Researcher: The target is a DUF1653 domain-containing protein from Adhaeribacter, possibly just one domain of it. Its sequence is: MTLYNFNKGSHQERTILIGQHGTFLADRPGNQYRVCLYHMGEFYAEAYYQVKNNRLELVRGFKNQEFLEPYLDKIILPDIC

The starting binder is an 87-residue minibinder: SKAMEEIFEEIKEELSEAIKKIKKENDDDDDDDDDDDDDNKKIKKKLRKFLVPLLDKSVKKVIKKAGPDAVFKVIGIIEDLVKDLLN

A model of the two together, with the target as the first chain:
């Protein structure tokens, strides 16, 4: 499946596709959201769940690796000599 | 698994080489001002920029060699290696 076809679908269709093809990679916080990251074969997908009620607000796909950067916040870099 | 051990060692080698290069580039910088905190910030910023493509590459290696069910381990592997190589 392609990123283009994924992003053409509704949020409901994207959610189904994540269940069928997605492999969980990580989650992160994001301003009242828990954001779940999935690998979809040739692209990544994020699902945004409101922390308050666990409702899915947004599903989006991306290929740009720069969108992976927030998931590195879990890695604490010690002082480097 | 054997595949994950091989992937761990590949990531370790890439990260170790990246750290060496980043430290060398920082030492060659003419604007070194004797502030160790500033040097650490520059090195950490460069390393963080390297970790983004390393994460993407590592995910692809794990899917190919170990299978998709192991993908959730990748960030933890990188975190463990960062701690090991920077201590």

Where does it sit?

Modeller: Across target strand residues including Leu25, His39 and Tyr44, the helical stretch from Gln65 to Asp73, and the tail from Lys74 to Cys81. All structures and binding changes here come from computation, not from the lab. Each design makes swaps in the template, the best binder so far, and is compared with it.

Researcher: Binder Asp39 has no lasting target contact. I'm tempted to drop D39I from the panel. Would that mean missing a better binder?

Modeller: Yes, keep it; it is predicted to bind better and becomes the template. Ile39 rests against target Cys81, whose backbone gains a hydrogen bond from binder Asn40. A nonpolar neighbour probably suits the tail's end better than an acid.

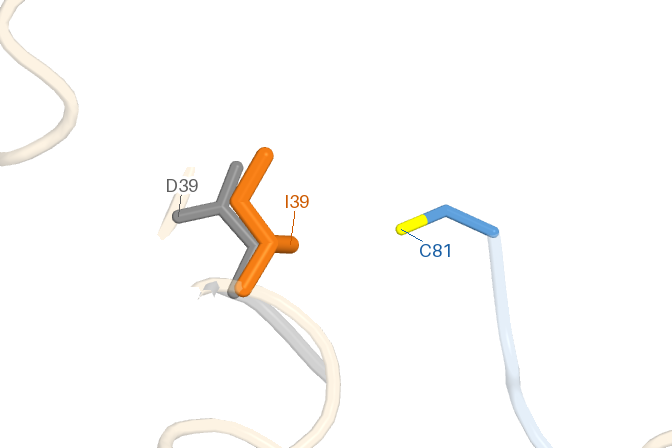
D39I beside target Cys81, with the old side chain gray, the new one orange and target residues blue. The close-ups each come from a single predicted structure, whose polar contacts are dashed; the description keeps to bonds found in a majority of the models.

Researcher: Binder Asn40 touches target Asp79 and hydrogen-bonds to the backbone of Ile80 and Cys81; binder Glu79 touches target Ile75. Rate N40D/E79A: helps, hurts, or neutral?

Modeller: Hurts badly, in the prediction. Ala79 still reaches target Ile75, but Asp40 lets go, and neighbouring contacts with the tail disappear. That points toward position 40, though this pair cannot establish it.

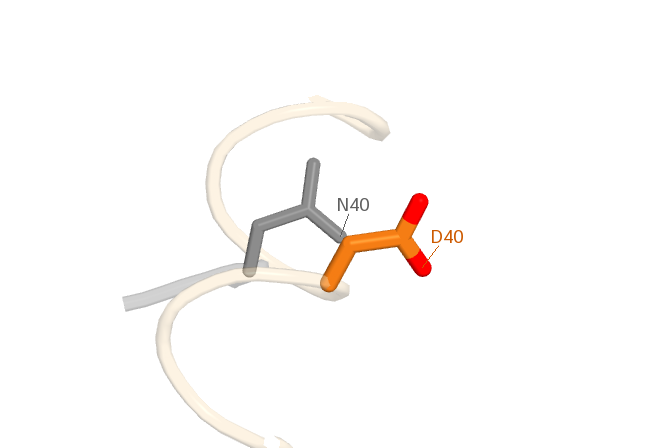
N40D, with the old binder laid onto the new pose and no target residue close enough to draw.

Researcher: Binder Val71 touches target Leu25, and binder Ile75 meets the target's own Ile75. Would V71G/I75L be a stronger or weaker candidate?

Modeller: Stronger, the prediction says, so both swaps join the template. Gly71 only grazes target Phe24 and Leu25, while Leu75 spreads across target Tyr71, Lys74 and Ile75. Leucine's shape may fit better, but the credit is shared.

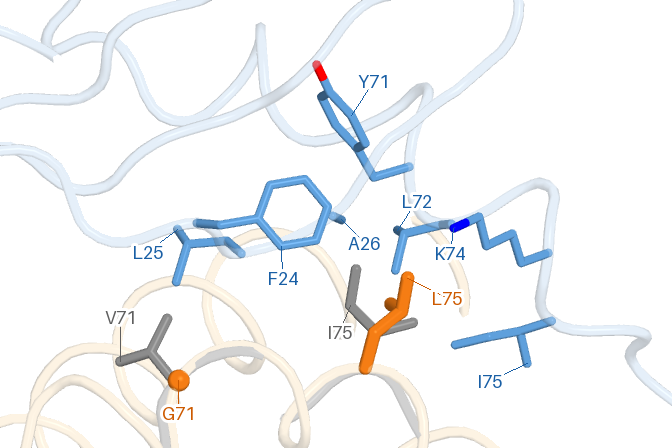
V71G/I75L near target Phe24, Leu25, Tyr71, Lys74 and Ile75.

Researcher: Binder Asn40 still holds the tail's backbone. Would dropping N40D, on its own, mean missing a better binder?

Modeller: No, drop it; predicted binding falls sharply. Asp40 makes no lasting contact, and binder Ile39 loses target Cys81. Aspartate lacks asparagine's hydrogen-donating amide and brings negative charge near target Asp79; both probably matter.

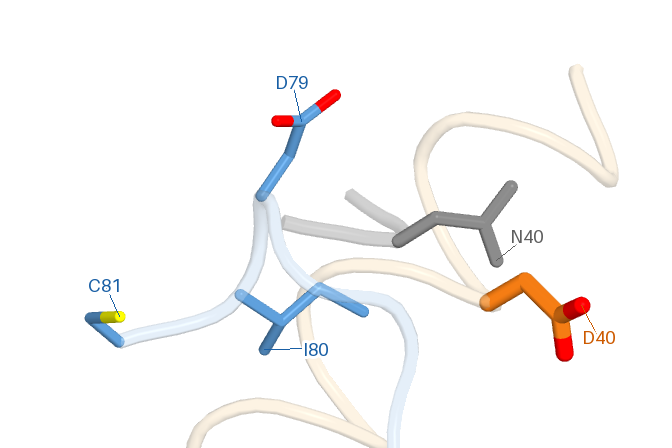
N40D beside target Asp79, Ile80 and Cys81.

Researcher: Binder Arg48 forms salt bridges with target Glu69 and Asp73 and bonds to Glu69's backbone. It and binder Leu51 both touch target Leu72. How does R48D/L51V rate?

Modeller: It hurts severely in the prediction, which cannot place the binder reliably. An acid facing acids is the likely problem, though the shorter valine could contribute.

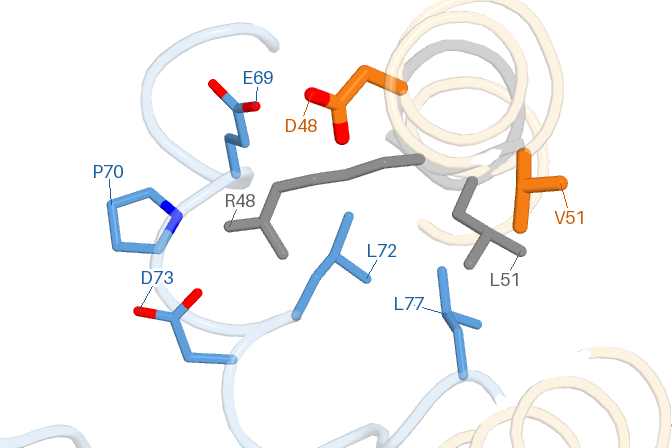
R48D/L51V laid onto the earlier design's pose, near target Glu69, Leu72 and Asp73.

Researcher: Binder Asp56 hydrogen-bonds to target Tyr44 and Gln65 and touches Leu68; binder Ile63 touches target His39. Is D56T/I63V stronger or weaker?

Modeller: Much weaker, as modelled. Thr56 keeps only target Tyr44, Val63 merely brushes target Thr23, and binder Arg48 loses target Glu69. Weakening this end may shift the whole helix.

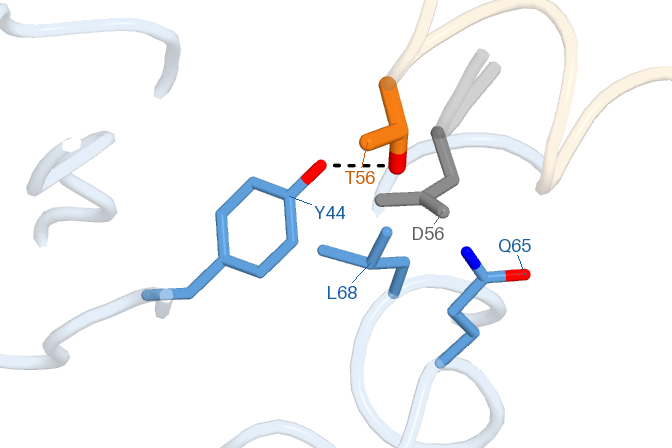
D56T beside target Tyr44, Gln65 and Leu68.

Researcher: Binder Pro53 grazes target Gln65, and binder Val59 touches target Leu25 and His39. Would I miss a better binder by dropping P53K/V59I?

Modeller: Yes, keep it; predicted binding improves, making this the template. Lys53 lies against target Gln65, and Ile59 meets target Leu25 and Tyr44. Removing proline may steady the helix, and isoleucine adds nonpolar bulk; either could be responsible.

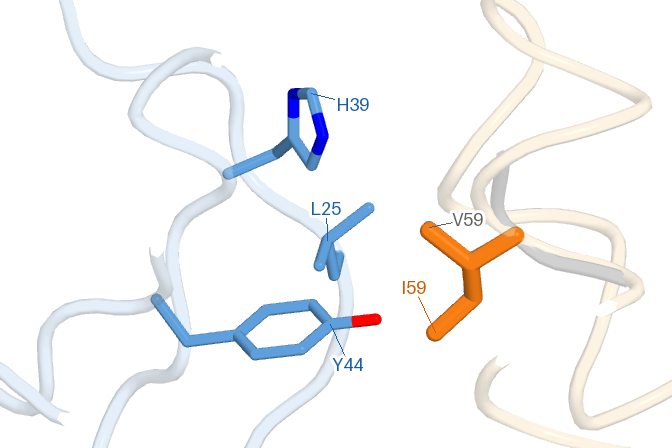
V59I among target Leu25, His39 and Tyr44.

Researcher: Binder Ile39 touches target Cys81. Binder Lys44 runs along target Leu77 to Asp79, bonding to Leu77's backbone and forming a salt bridge with Asp79. Does I39Y/K44M help or hurt?

Modeller: It is predicted to hurt greatly. Tyr39 finds no stable partner, Met44 keeps only contact with target Leu77, and binder Asn40 loses its hold. Lost charge or aromatic bulk could each unsettle the tail.

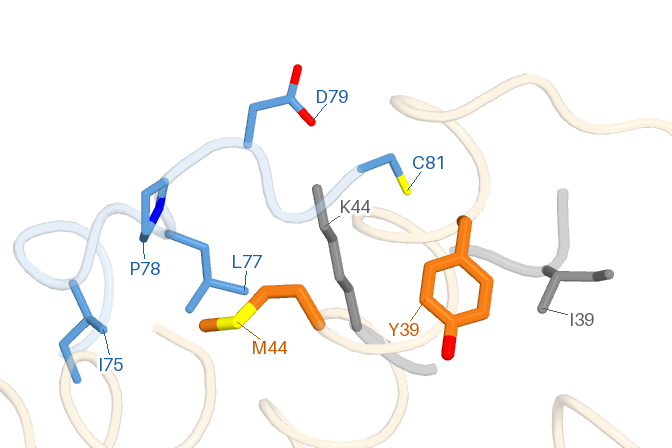
I39Y/K44M beside target Leu77, Pro78, Asp79 and Cys81.

Researcher: Take the same Lys44, paired with target Asp79. Is K44R stronger or weaker?

Modeller: Neither; it is modelled as equivalent, so lysine stays. Arg44 loses the backbone bond but retains target Leu77 and the salt bridge, suggesting that positive charge matters more than exact shape.

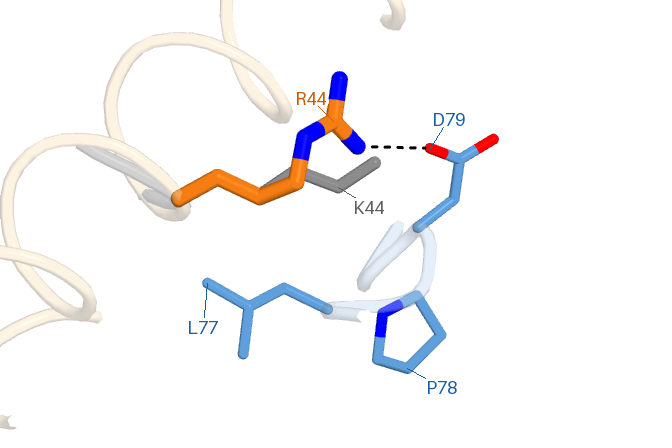
K44R beside target Leu77, Pro78 and Asp79.

Researcher: Binder Phe72 touches target Leu25, and binder Leu75 touches target Tyr71 and Lys74. I'm tempted to drop F72L/L75A. Would I miss anything?

Modeller: No, predicted binding declines steeply. Leu72 still meets target Leu25, but Ala75 hardly reaches target Tyr71, and contacts along the binder's second helix rearrange. Shrinking both side chains probably leaves this patch underfilled.

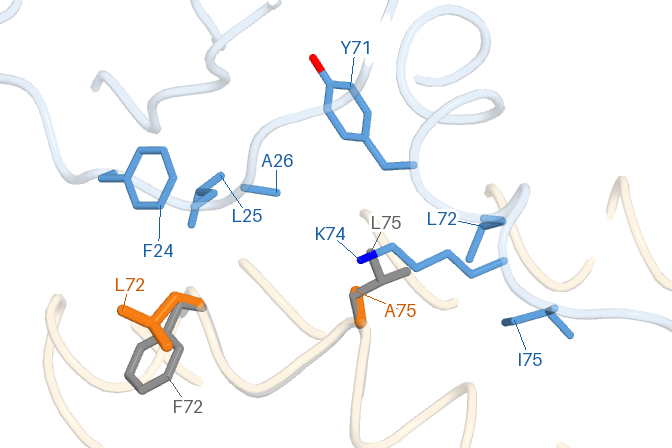
F72L/L75A near target Leu25, Tyr71 and Lys74.

Researcher: Binder Ile43 touches target Ile80, and binder Lys60 skims target Tyr44. Rate I43W/K60M.

Modeller: Neutral, by prediction. Trp43 keeps target Ile80 and bonds to Pro78's backbone, while Met60 just skims target His39. There seems to be room for a ring, without evident benefit.

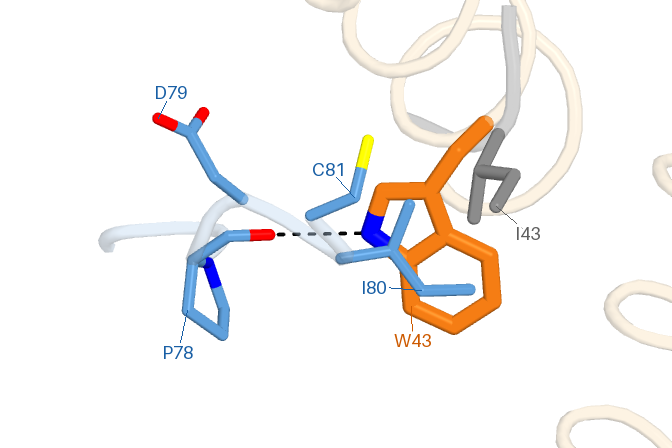
I43W beside target Pro78 and Ile80.

Researcher: Binder Lys23 touches target Ile80, and binder Lys44 pairs with target Asp79. Would K23W/K44Y be stronger or weaker?

Modeller: Weaker, the model suggests. Both rings touch target Ile80, and Tyr44 on the binder bonds to the backbone of target Pro78 and Ile80. Those bonds may not repay the lost salt bridge, though Trp23 could share the blame.

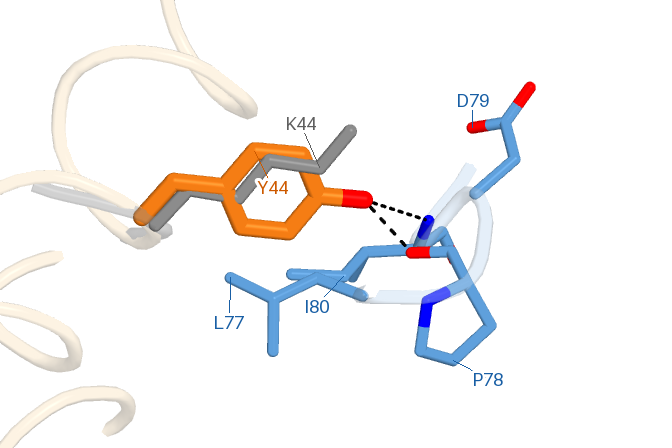
K44Y beside target Leu77, Pro78, Asp79 and Ile80.

Researcher: Binder Arg48 engages target Glu69, Leu72 and Asp73; binder Glu79 touches target Ile75. Would dropping R48K/E79I cost me a better binder?

Modeller: No, predicted binding declines. Ile79 touches target Lys74 and Ile75. Lys48 keeps the salt bridges but loses target Leu72 and the Glu69 backbone bond, so arginine may supply more than charge, although neither swap is isolated.

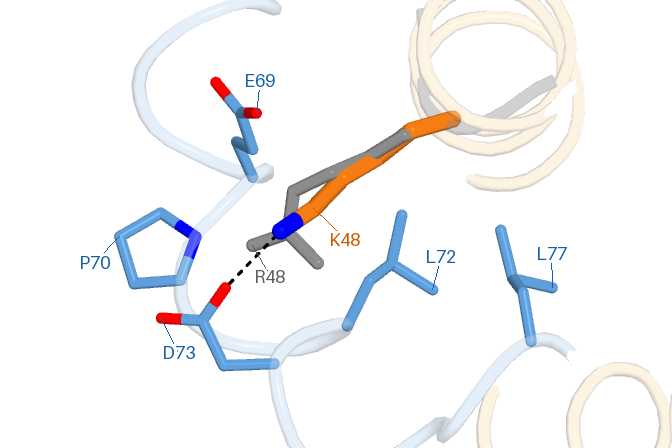
R48K beside target Glu69, Leu72 and Asp73.

Researcher: Binder Leu75 lies against target Tyr71 and Lys74, and binder Asn87 grazes target Pro78. How would you rate L75W/N87W?

Modeller: It hurts, as computed. Trp87 only brushes target Asp79. Trp75 reaches widely, adding target Leu25, Ala26, Leu37 and Ile75 and bonding to Tyr71's backbone, but binder Leu55 loses target Leu68. The large ring may displace existing packing.

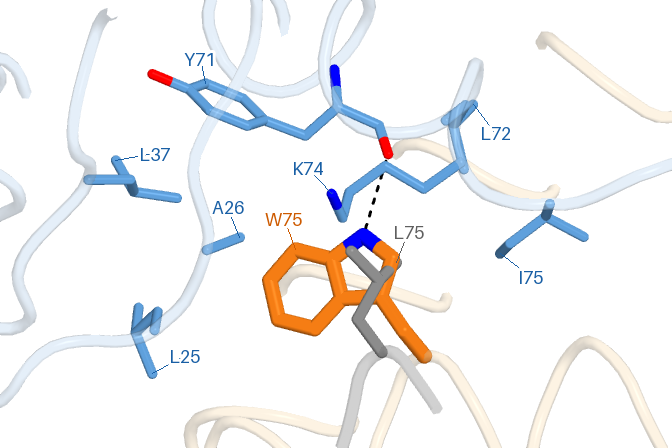
L75W among target Leu25, Ala26, Leu37, Tyr71, Lys74 and Ile75.

Researcher: Binder Lys53 touches target Gln65. Is K53R a stronger or weaker candidate?

Modeller: Neither; the predictions are about level. Arg53 makes the same contact, so either long, basic side chain seems adequate.

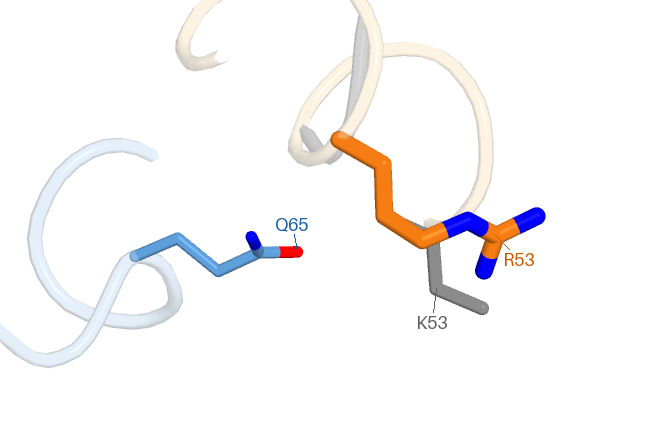
K53R beside target Gln65.

Researcher: Binder Ile43 and Leu86 both touch target Ile80, and Leu86 also meets Pro78. If I drop I43Y/L86Q, do I miss a better binder?

Modeller: No, it is expected to bind about the same. Tyr43 keeps target Ile80 and Gln86 keeps Pro78. Binder Lys44's backbone bond and Leu47's contact with target Leu77 disappear, so the contacts don't readily explain the tie.

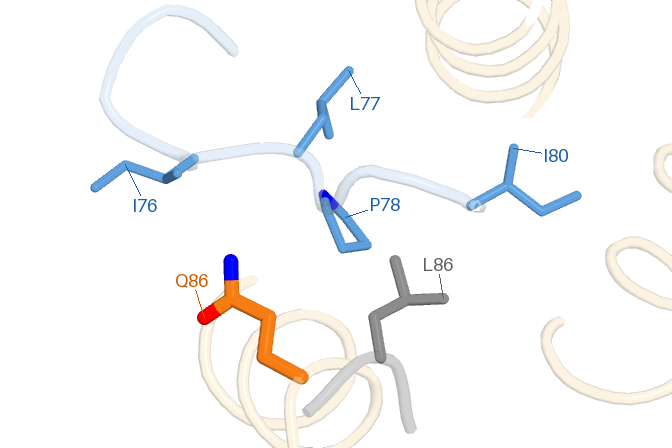
L86Q near target Leu77, Pro78 and Ile80.

Researcher: Binder Lys23 touches target Ile80, and binder Glu79 touches target Ile75. Rate K23P/E79R.

Modeller: Hurts, with a large predicted loss. Pro23 leaves the target, while Arg79 keeps target Ile75. Proline may distort the first helix, or arginine may repel target Lys74.

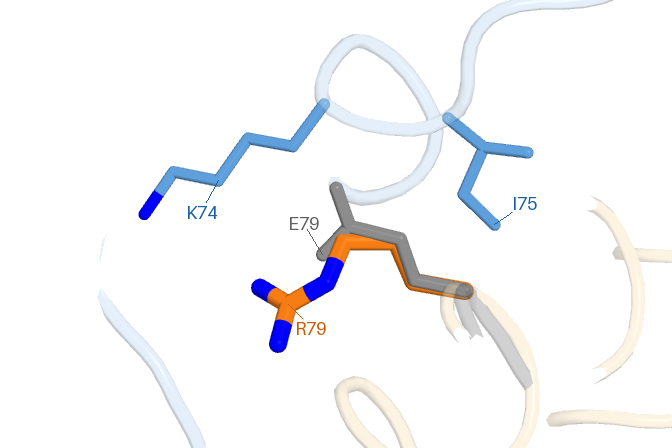
E79R beside target Lys74 and Ile75.

Researcher: Binder Lys53 touches target Gln65, and binder Gly71 grazes target Leu25. Is K53S/G71V stronger or weaker?

Modeller: Weaker, in the model. Ser53 bonds to target Gln65 through backbone, and Val71 meets target Thr23 and Leu25. But binder Asp56 loses its Gln65 bond and Phe72 loses Leu25, so the new contacts may displace more useful ones.

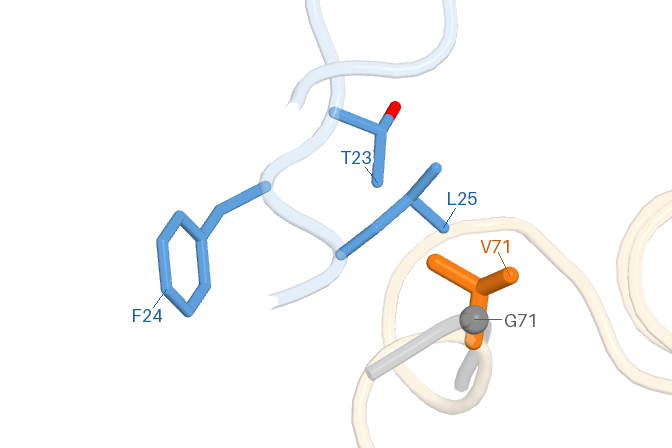
G71V beside target Thr23, Phe24 and Leu25.

Researcher: Binder Asn40 bonds to the backbone of target Ile80 and Cys81, and binder Val82 touches target Ile75. Would dropping N40Y/V82L mean missing a better binder?

Modeller: No, drop it; predicted binding falls a long way. Leu82 moves to target Leu77, and Tyr40 touches target Asp79 without the backbone bonds. Leu82 may contribute, but as with aspartate, losing the amide is the likely cause.

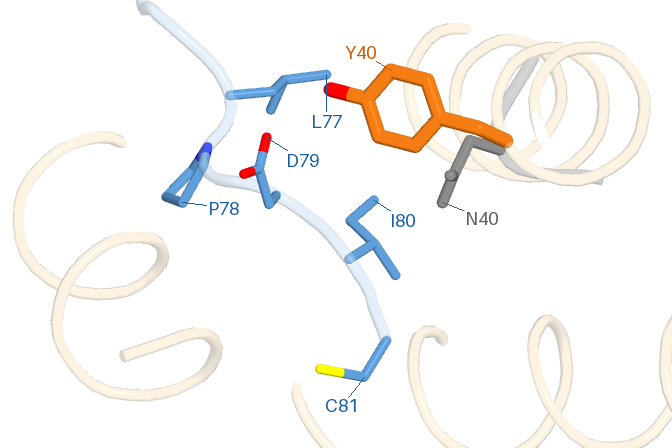
N40Y beside target Asp79, Ile80 and Cys81.

Researcher: Which design is best overall?

Modeller: The template carrying D39I/P53K/V59I/V71G/I75L, with a confidently modelled interface and far better predicted binding than the start: SKAMEEIFEEIKEELSEAIKKIKKENDDDDDDDDDDDDINKKIKKKLRKFLVKLLDKSIKKVIKKAGPDAGFKVLGIIEDLVKDLLN

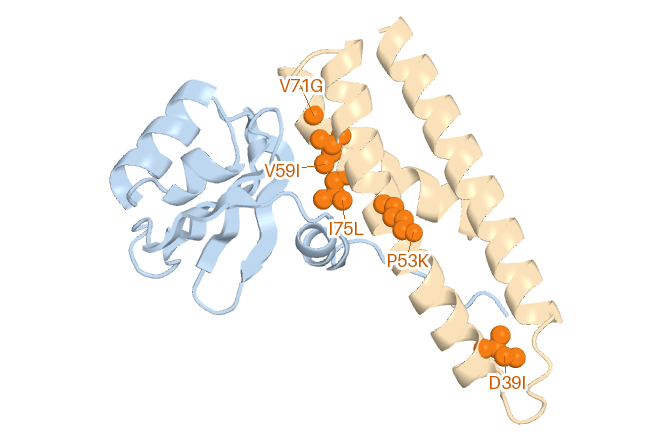
The final complex, with the target pale blue, the binder pale orange and side chains that differ from the start as orange spheres.

Researcher: So what does this target want from a binder?

Modeller: At the target's tail, the predictions favor binder Ile39 against Cys81, Asn40 bonding to the backbone, and lysine or arginine at binder position 44 facing Asp79. Along the target's helical stretch, they favor binder Arg48 by Glu69 and Asp73, and Asp56 by Gln65 and nearby Tyr44. Binder Ile59, Phe72 and Leu75 supply nonpolar packing, with glycine at 71 and a long basic residue at 53, while position 43 tolerates aromatics.

Much of that evidence comes from paired swaps. With that caution, the predictions argue against acids at binder positions 40 or 48, an uncharged 44, proline at 23, a tiny or very bulky 75, and adding contacts at the expense of those already there.